Q: What is the starting design, and how does it sit on its target, a DUF3168 domain-containing protein?

Target: MVHARTNIRRAFIDLLIGATDAGARIYDSRIYTLEKRSLPEIIVFSDHEEIITDTISWPRSQERSLRVSVECYVKSGNEVSSAVDNISAQVESLILASSNLGGICKDCRLEATDISLNNDGEQPVALASLVFAVLYRTLENSPEIIV

Starting binder: QVELTAEELALVSFFFNNFDEFRRNNGPLYGFDPDEPAPTRTEERLEEAIAQVLEELSRSGRNLSLLERRRTIRDGVAEVLREAADEERRARRQ

A model of the two together, with the target as the first chain:
Amino acid sequence: MVHARTNIRRAFIDLLIGATDAGARIYDSRIYTLEKRSLPEIIVFSDHEEIITDTISWPRSQERSLRVSVECYVKSGNEVSSAVDNISAQVESLILASSNLGGICKDCRLEATDISLNNDGEQPVALASLVFAVLYRTLENSPEIIV
Amino acid sequence: QVELTAEELALVSFFFNNFDEFRRNNGPLYGFDPDEPAPTRTEERLEEAIAQVLEELSRSGRNLSLLERRRTIRDGVAEVLREAADEERRARRQ
């Protein structure tokens, strides 16, 4: 059994793989330097979760808001801003068309996009970091089961 | 009767043709060995992958979500390719 957060990250990956300019280059929670790897690529990770415990009987019910970050790295000699916007649109469309990740969460919405450029190499590299808020519920004694 | 959309058929082809890269990048998530040799890809095996996916979708019923259908596609293609790799390994033994 795996934690519900792992299941949610897997759902993001399953919705995105083969469906964006990144193709199969989608990674779970990996941290890499920009060392002229094959781009475009997508990294999916979660780094923050807020929890509200809203019952007093054991096991208590927990409402969770999970931050899932989808980082899209692109390299383009001509129009890197357009390239990063294209892959961002692909990700947004796929996740938001998924009907709350196929019904495994109560809500999934895009909260923020942060775009940065790195011009240190021969070609510009852009990063779009899309932050999704994923609302789901667990019982306190079973964090692997979304209720 | 269960059918694949044009986008889903493209996804079958994507996994079929790109399974090595998928296994290297995502294999540990799904229990695949990232270093296992790929089988020979043939039109017959692609047709088998399509048929396997359709069979799995029929078995699962008609109310599958987009996510569930994509997972079924991945798993069906993976099954056909795993069986093909096993067949090739057996054939190479003298």
């Amino acid at each position: 059994m795996v934690h519900a957060r792992t299941n949610i990250r897997r759902a993001f990956i399953d919705l995105l793989i083969g469906a964006t300019d990144a193709g199969a280059r989608i990674y779970d929670s990996r941290i890499y330097t920009l060392e002229k790897r094959s781009l475009p690529e997508i990294i999916v990770f979660s780094d923050h979760e807020e929890i509200i415990t809203d019952t007093i009987s054991w096991p208590r019910s927990q409402e969770r808001s999970l931050r899932v970050s989808v980082e899209c790295y692109v390299k383009s000699g001509n129009e890197v801003s357009s390239a990063v916007d294209n892959i961002s649109a692909q990700v947004e469309s796929l996740i938001l068309a998924s009907s709350n990740l196929g019904g495994i969460c109560k809500d999934c919405r895009l909260e923020a996009t942060d775009i940065s450029l790195n011009n240190d190499g021969e070609q510009p590299v852009a990063l779009a970091s899309l932050v999704f808020a994923v609302l789901y519920r667990t019982l306190e004694n079973s964090p692997e089961i979304i209720v | 009767q269960v059918e694949l959309t044009a986008e889903e058929l493209a996804l079958v082809s994507f996994f079929f043709n790109n399974f090595d890269e998928f296994r290297r990048n995502n294999g540990p998530l799904y229990g695949f060995d990232p270093d296992e040799p790929a089988p020979t890809r043939t039109e017959e095996r692609l047709e088998e992958a399509i048929a396997q996916v359709l069979e799995e979708l029929s078995r699962s019923g008609r109310n599958l979500s987009l996510l569930e259908r994509r997972r079924t596609i991945r798993d069906g293609v993976a099954e056909v390719l795993r069986e093909a790799a096993d067949e090739e390994r057996r054939a190479r033994r003298q």

A: All structures and outcomes here are computed, not measured. The design is a 94-residue minibinder. On its first helix, Leu11, Phe14, Phe15 and Phe22 cover the target loop around Ile17 and Gly18, while Asn25, Asn26 and Leu29 hydrogen-bond to target backbone. From its third helix, Leu66 and Leu67 meet target Leu15. Binder Tyr30, Arg70, Arg71 and Arg74 surround target Asp14.

Q: How is predicted binding affected by Y30E/L66H?

A: Very negatively, with no reliable pose remaining. Binder Tyr30 hydrogen-bonded to target Asp14, which glutamate would probably repel, and binder Leu66 touched target Leu15. Either substitution could be responsible.

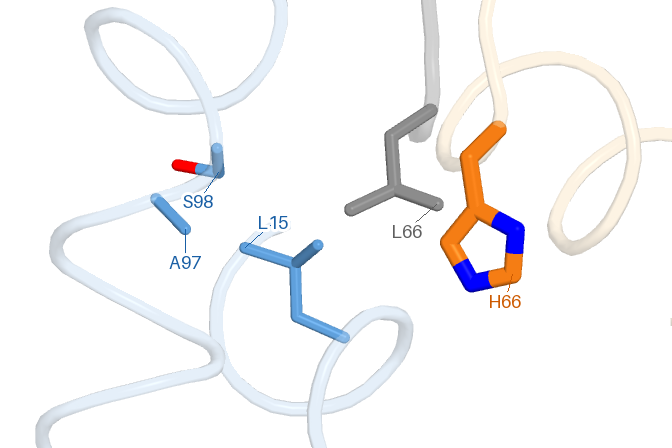
L66H near target Leu15, Ala97 and Ser98, with the old side chain gray, the new one orange and target residues blue. The close-ups each come from a single predicted structure, whose polar contacts are dashed; the description keeps to bonds found in a majority of the models.

Q: Is F14S/Y30K predicted to improve on the baseline?

A: No, it is a large step backward, and placement becomes uncertain. Serine is too small to cover target Ile17, Gly18, Gly23 and Ala24 as binder Phe14 did. Lysine could complement target Asp14 but lacks Tyr30's ring. The two effects cannot be separated.

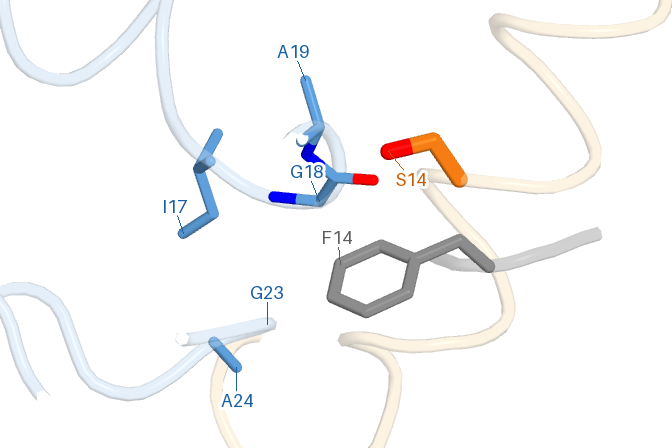
F14S, laid onto the baseline pose, with target Ile17, Gly18, Ala19, Gly23 and Ala24.

Q: Does L11D/L67V cost any predicted binding?

A: Yes, a great deal, and no convincing complex emerges. Aspartate puts a charge where binder Leu11 touched target Gly18, while valine shortens the side chain that reached target Ala11, Asp14 and Leu15. Either may hurt.

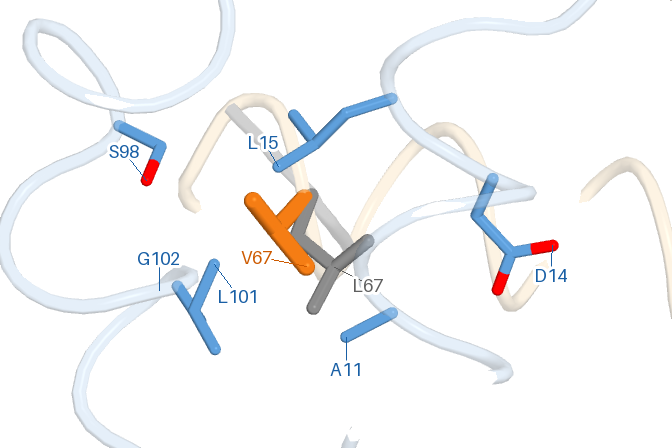
L67V among target Ala11, Asp14, Leu15, Ser98, Leu101 and Gly102.

Q: Does L67S do anything to predicted binding?

A: Yes, it weakens it sharply, leaving the pose unresolved. This mutant isolates binder Leu67, suggesting that the patch at target Ala11 and Leu15 needs nonpolar bulk that serine cannot supply.

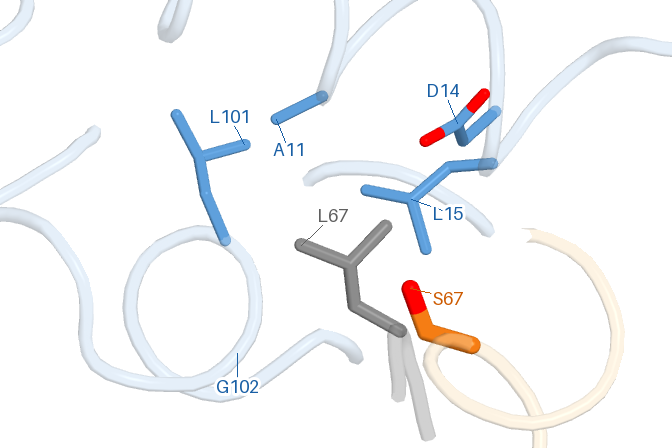
L67S among target Ala11, Asp14, Leu15, Leu101 and Gly102.

Q: How does R71S affect modelled binding?

A: Positively, so it enters the baseline. The binder trades Arg71's salt bridge to target Asp14 for a serine hydrogen bond. Binder Asn26 and Tyr30 gain hydrogen bonds to the backbone of target Asp28 and Arg10, respectively, and binder Leu29 reaches target Arg9. Meanwhile, binder Glu21, Leu66 and Leu67 lose contact with target Arg25, Leu15 and Asp14, in that order. A smaller, neutral residue may let the helices settle better around the aspartate.

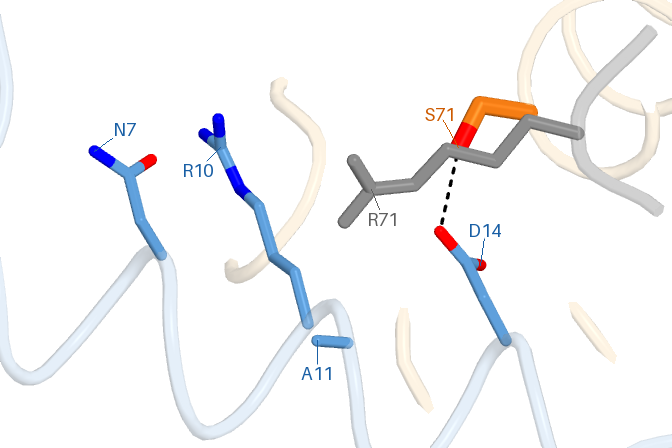
R71S with target Asn7, Arg10, Ala11 and Asp14.

Q: Is L67E a predicted improvement?

A: No, it is far worse, with no dependable docking. In this baseline, binder Leu67 nestles against target Ala11, Leu15 and Leu101. Burying a carboxylate there is probably costly, which fits the nonpolar preference suggested by L67S.

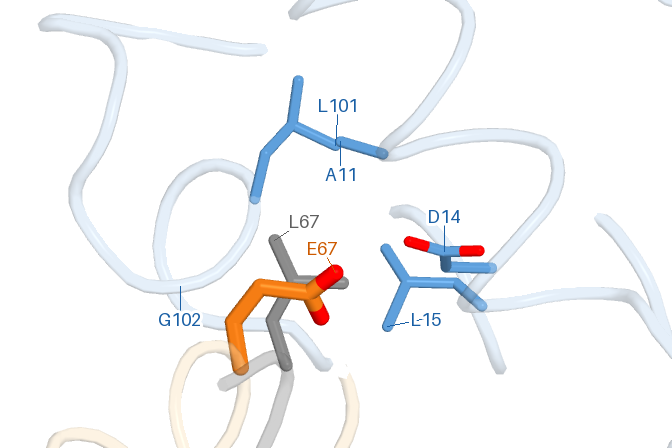
L67E, overlaid on the baseline pose, with target Ala11, Asp14, Leu15, Leu101 and Gly102.

Q: Does Y30F/R41L cost anything in computed binding?

A: No, it gains binding, and both substitutions are carried forward. Binder Phe30 keeps the ring against target Arg10, Ile13 and Asp14, although the hydroxyl's hydrogen bonds disappear, as does Ser71's. Binder loop position 41 has no lasting target contact either way. The hydroxyl looks dispensable, but neither substitution can take sole credit.

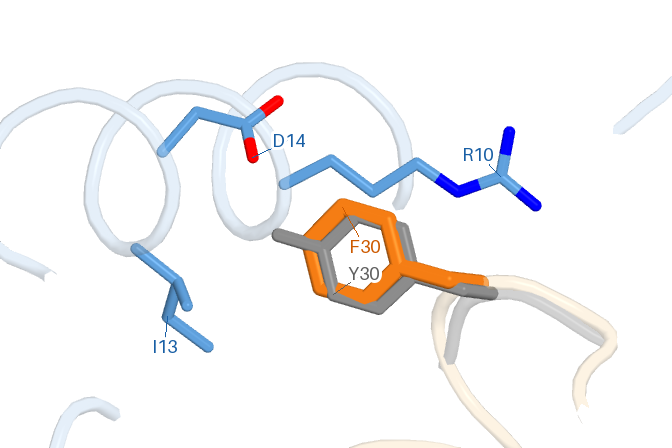
Y30F against target Arg10, Ile13 and Asp14.

Q: Does S65T/E68Q change predicted binding at all?

A: Not really, so the baseline stays. Threonine rests against target Gly102 as binder Ser65 did, and neither residue at binder position 68 engages the target steadily.

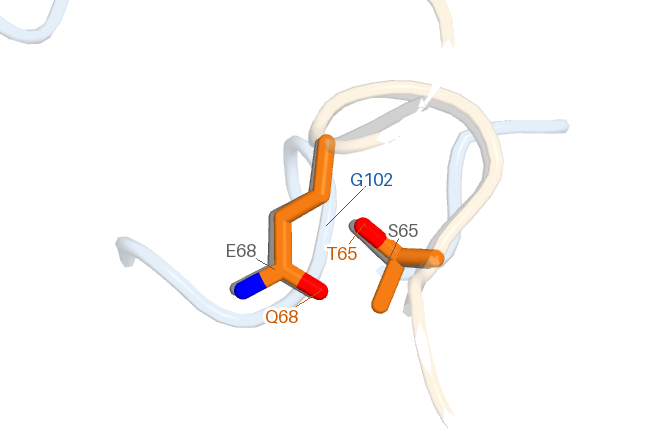
S65T/E68Q with target Gly102.

Q: How is predicted binding affected by L66R?

A: Positively, and the baseline takes it up. Binder Leu66 had no persistent contact by this stage, whereas arginine grazes target Leu15 and Leu94, and binder Ser71 regains its hydrogen bond to target Asp14. Arginine may suit a partly exposed rim, but such light contacts do not fully explain the gain.

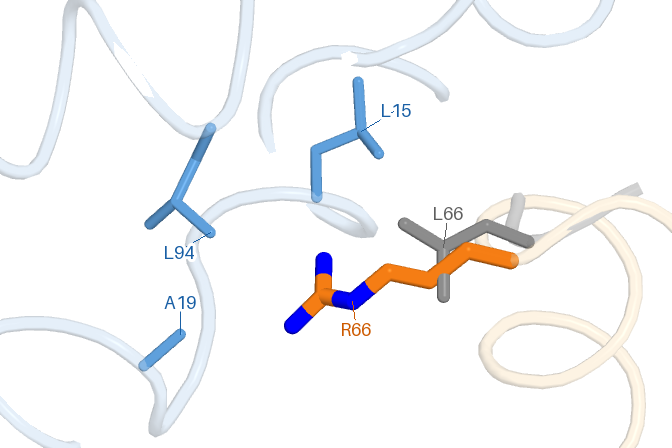
L66R near target Leu15, Ala19 and Leu94.

Q: Is A38K expected to beat the baseline?

A: No, they are roughly equal. Neither alanine nor lysine in this binder loop holds on to the target, so the added charge apparently has no partner there.

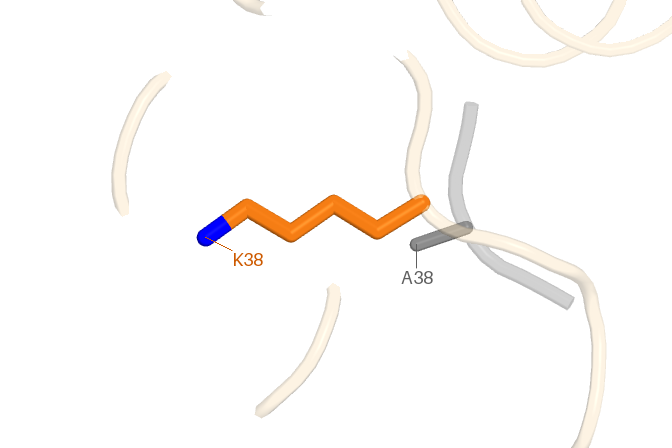
A38K, with no target residue close enough to draw.

Q: Does S65T/R89A cost any predicted binding?

A: No, binding holds, though without a gain. Binder Ser65 now only brushes target Gly102, and threonine makes fuller contact. Position 89, on the binder's third helix, stays out of the interface.

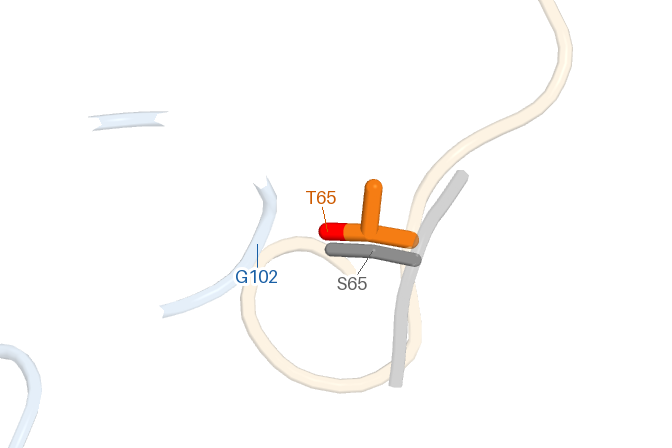
S65T from the S65T/R89A mutant, beside target Gly102.

Q: Does S65T alone do anything to modelled binding?

A: Not really, it is neutral. The extra methyl group again firms up the contact with target Gly102, but this seems to matter little. The baseline keeps serine.

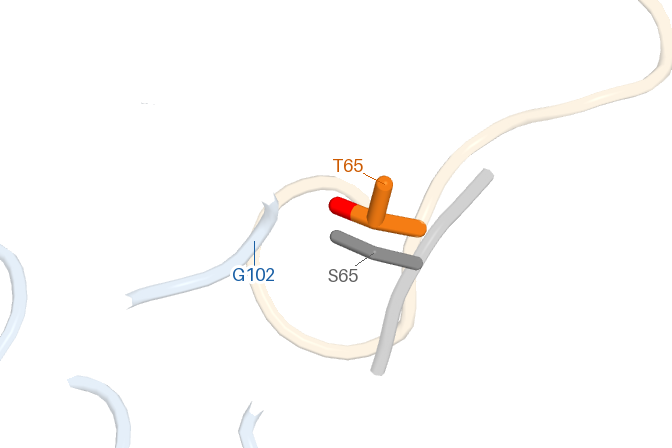
S65T beside target Gly102.

Q: How does L29W affect predicted binding?

A: Very negatively. Binder Leu29 lay against target Arg9, Arg10 and Asp28 and hydrogen-bonded to Arg10 through its backbone. Tryptophan instead occupies target Arg10, Ile13 and Asp14, and binder Phe30 loses its contacts with them. The larger ring seems to displace its neighbour. New contacts from binder Glu21, Phe22 and Asn25 do not compensate.

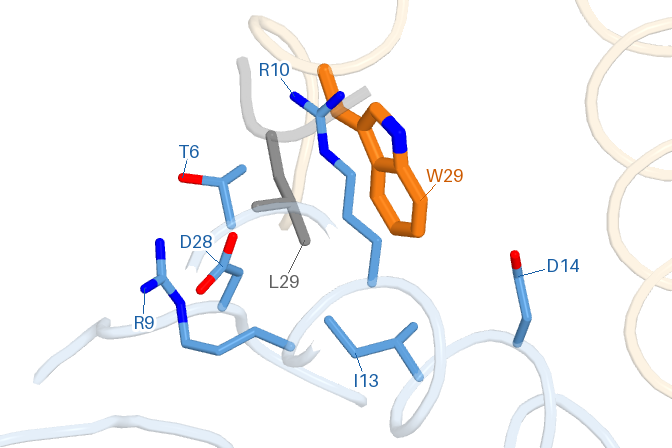
L29W with target Thr6, Arg9, Arg10, Ile13, Asp14 and Asp28.

Q: Is Q52L/T72I predicted to be an improvement?

A: No, it is about level. These positions, on the binder's second and third helices, have no steady target contact before or after. Binder Ser71's hydrogen bond to target Asp14 drops out at no evident cost.

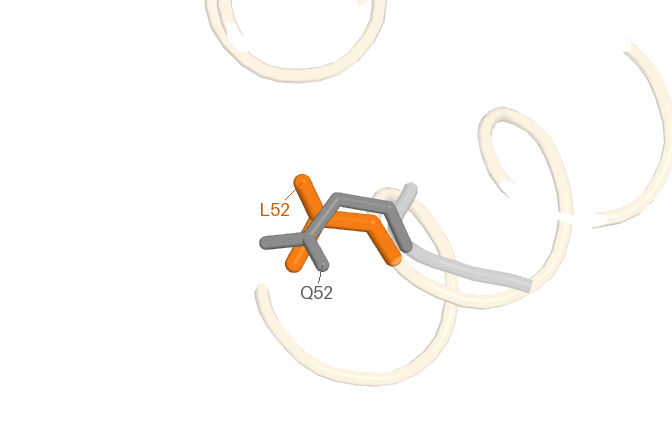
Q52L, with no target residue within drawing range.

Q: Does R74K cost anything in predicted binding?

A: Yes, binding is weakened. Lysine preserves the salt bridge to target Asp14, while binder Ser71 loses its hydrogen bond. Since Q52L/T72I lost that bond harmlessly, a likelier explanation is that arginine's longer reach and forked tip hold the carboxylate better.

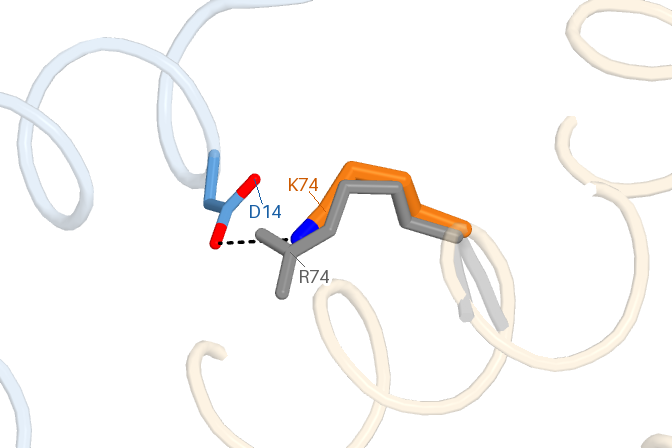
R74K beside target Asp14.

Q: Does F32L/E88D do anything to computed binding?

A: Not really. Neither the binder's loop position 32 nor its helical position 88 maintains target contact, with old or new residues. Binder Ser71 again lets go of target Asp14 with little consequence.

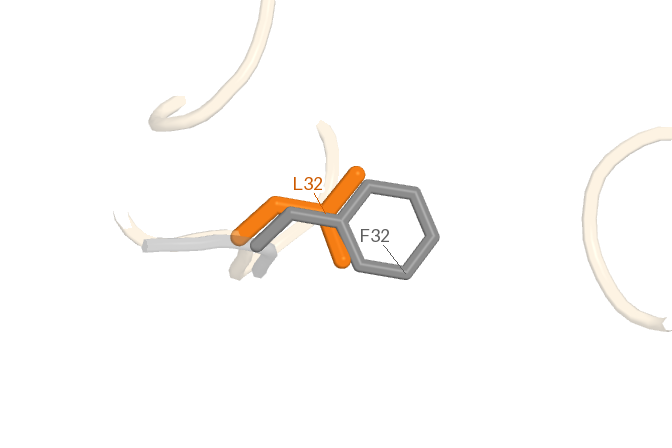
F32L, with no target residue near enough to show.

Q: How is predicted binding affected by F15P?

A: Very negatively, and the binder has no well-defined placement. Binder Phe15 leaned on target Ile17. Proline removes that aromatic surface and, lacking a backbone NH, probably distorts the first helix too.

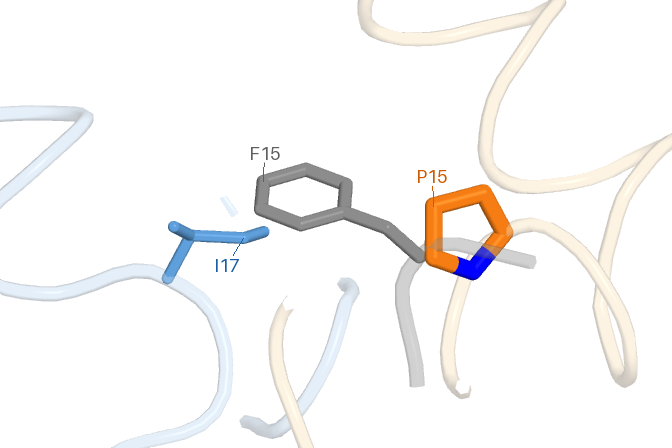
F15P, superimposed on the baseline pose, with target Ile17.

Q: Is L29N/S71E a predicted improvement on the baseline?

A: No, it is a large step backward. Binder Asn29 keeps the backbone hydrogen bond to target Arg10 and the contact with Asp28, but loses leucine's packing against Arg9 and Arg10. Binder Glu71 replaces serine's hydrogen bond with a negative charge close to target Asp14. Both plausibly contribute.

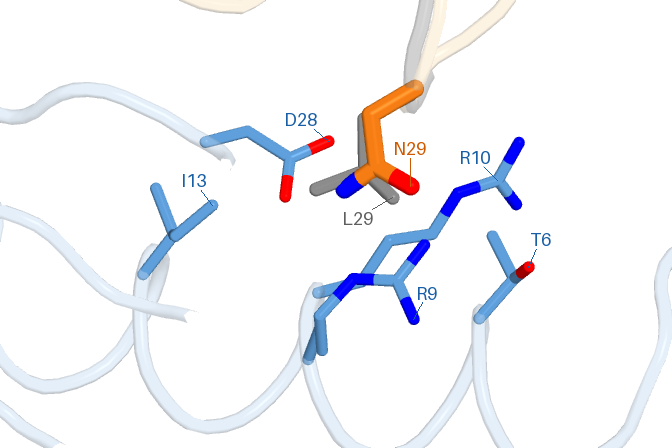
L29N with target Thr6, Arg9, Arg10, Ile13 and Asp28.

Q: Which design is best overall?

A: The one carrying Y30F/R41L/L66R/R71S. It is predicted to bind far better than the starting design, with a confidently modelled interface.

Final binder: QVELTAEELALVSFFFNNFDEFRRNNGPLFGFDPDEPAPTLTEERLEEAIAQVLEELSRSGRNLSRLERRSTIRDGVAEVLREAADEERRARRQ

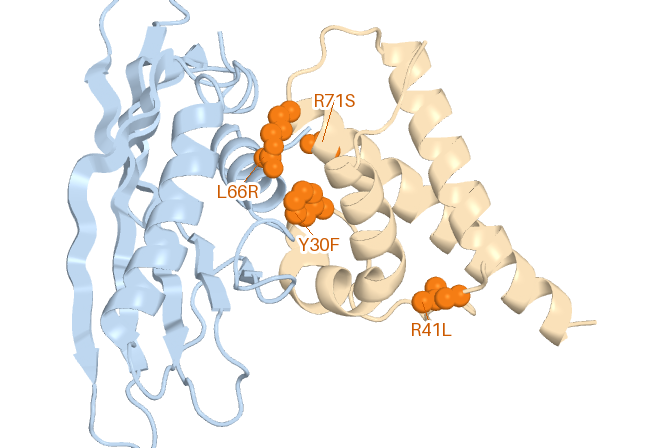
The final complex, with the target pale blue, the binder pale orange and side chains that differ from the start as orange spheres.

Q: What does this target want from a binder?

A: The predictions favor an unbroken first helix with aromatic cover for the target's Ile17 loop, supplied by binder Phe14, Phe15 and Phe22. Binder Asn25 and Asn26 provide hydrogen bonds to the backbone of target Ala24, Ile26 and Asp28, though neither was varied. A medium-sized hydrophobic residue suits binder position 29, leaving room for a ring at 30 against target Arg10, Ile13 and Asp14. Binder position 67 favors leucine against target Ala11 and Leu15.

Around target Asp14, the favored binder arrangement is Arg74 for the salt bridge, a small neutral Ser71, and the unvaried Arg70 bonding to target backbone. At the rim, binder position 66 prefers arginine to leucine, while position 65 accepts serine or threonine.

The predictions argue against proline in the first helix, tryptophan at binder position 29, small polar or acidic residues at 67, and lysine at 74. Acidic residues facing target Asp14 also look unfavorable, although those appear only in paired substitutions.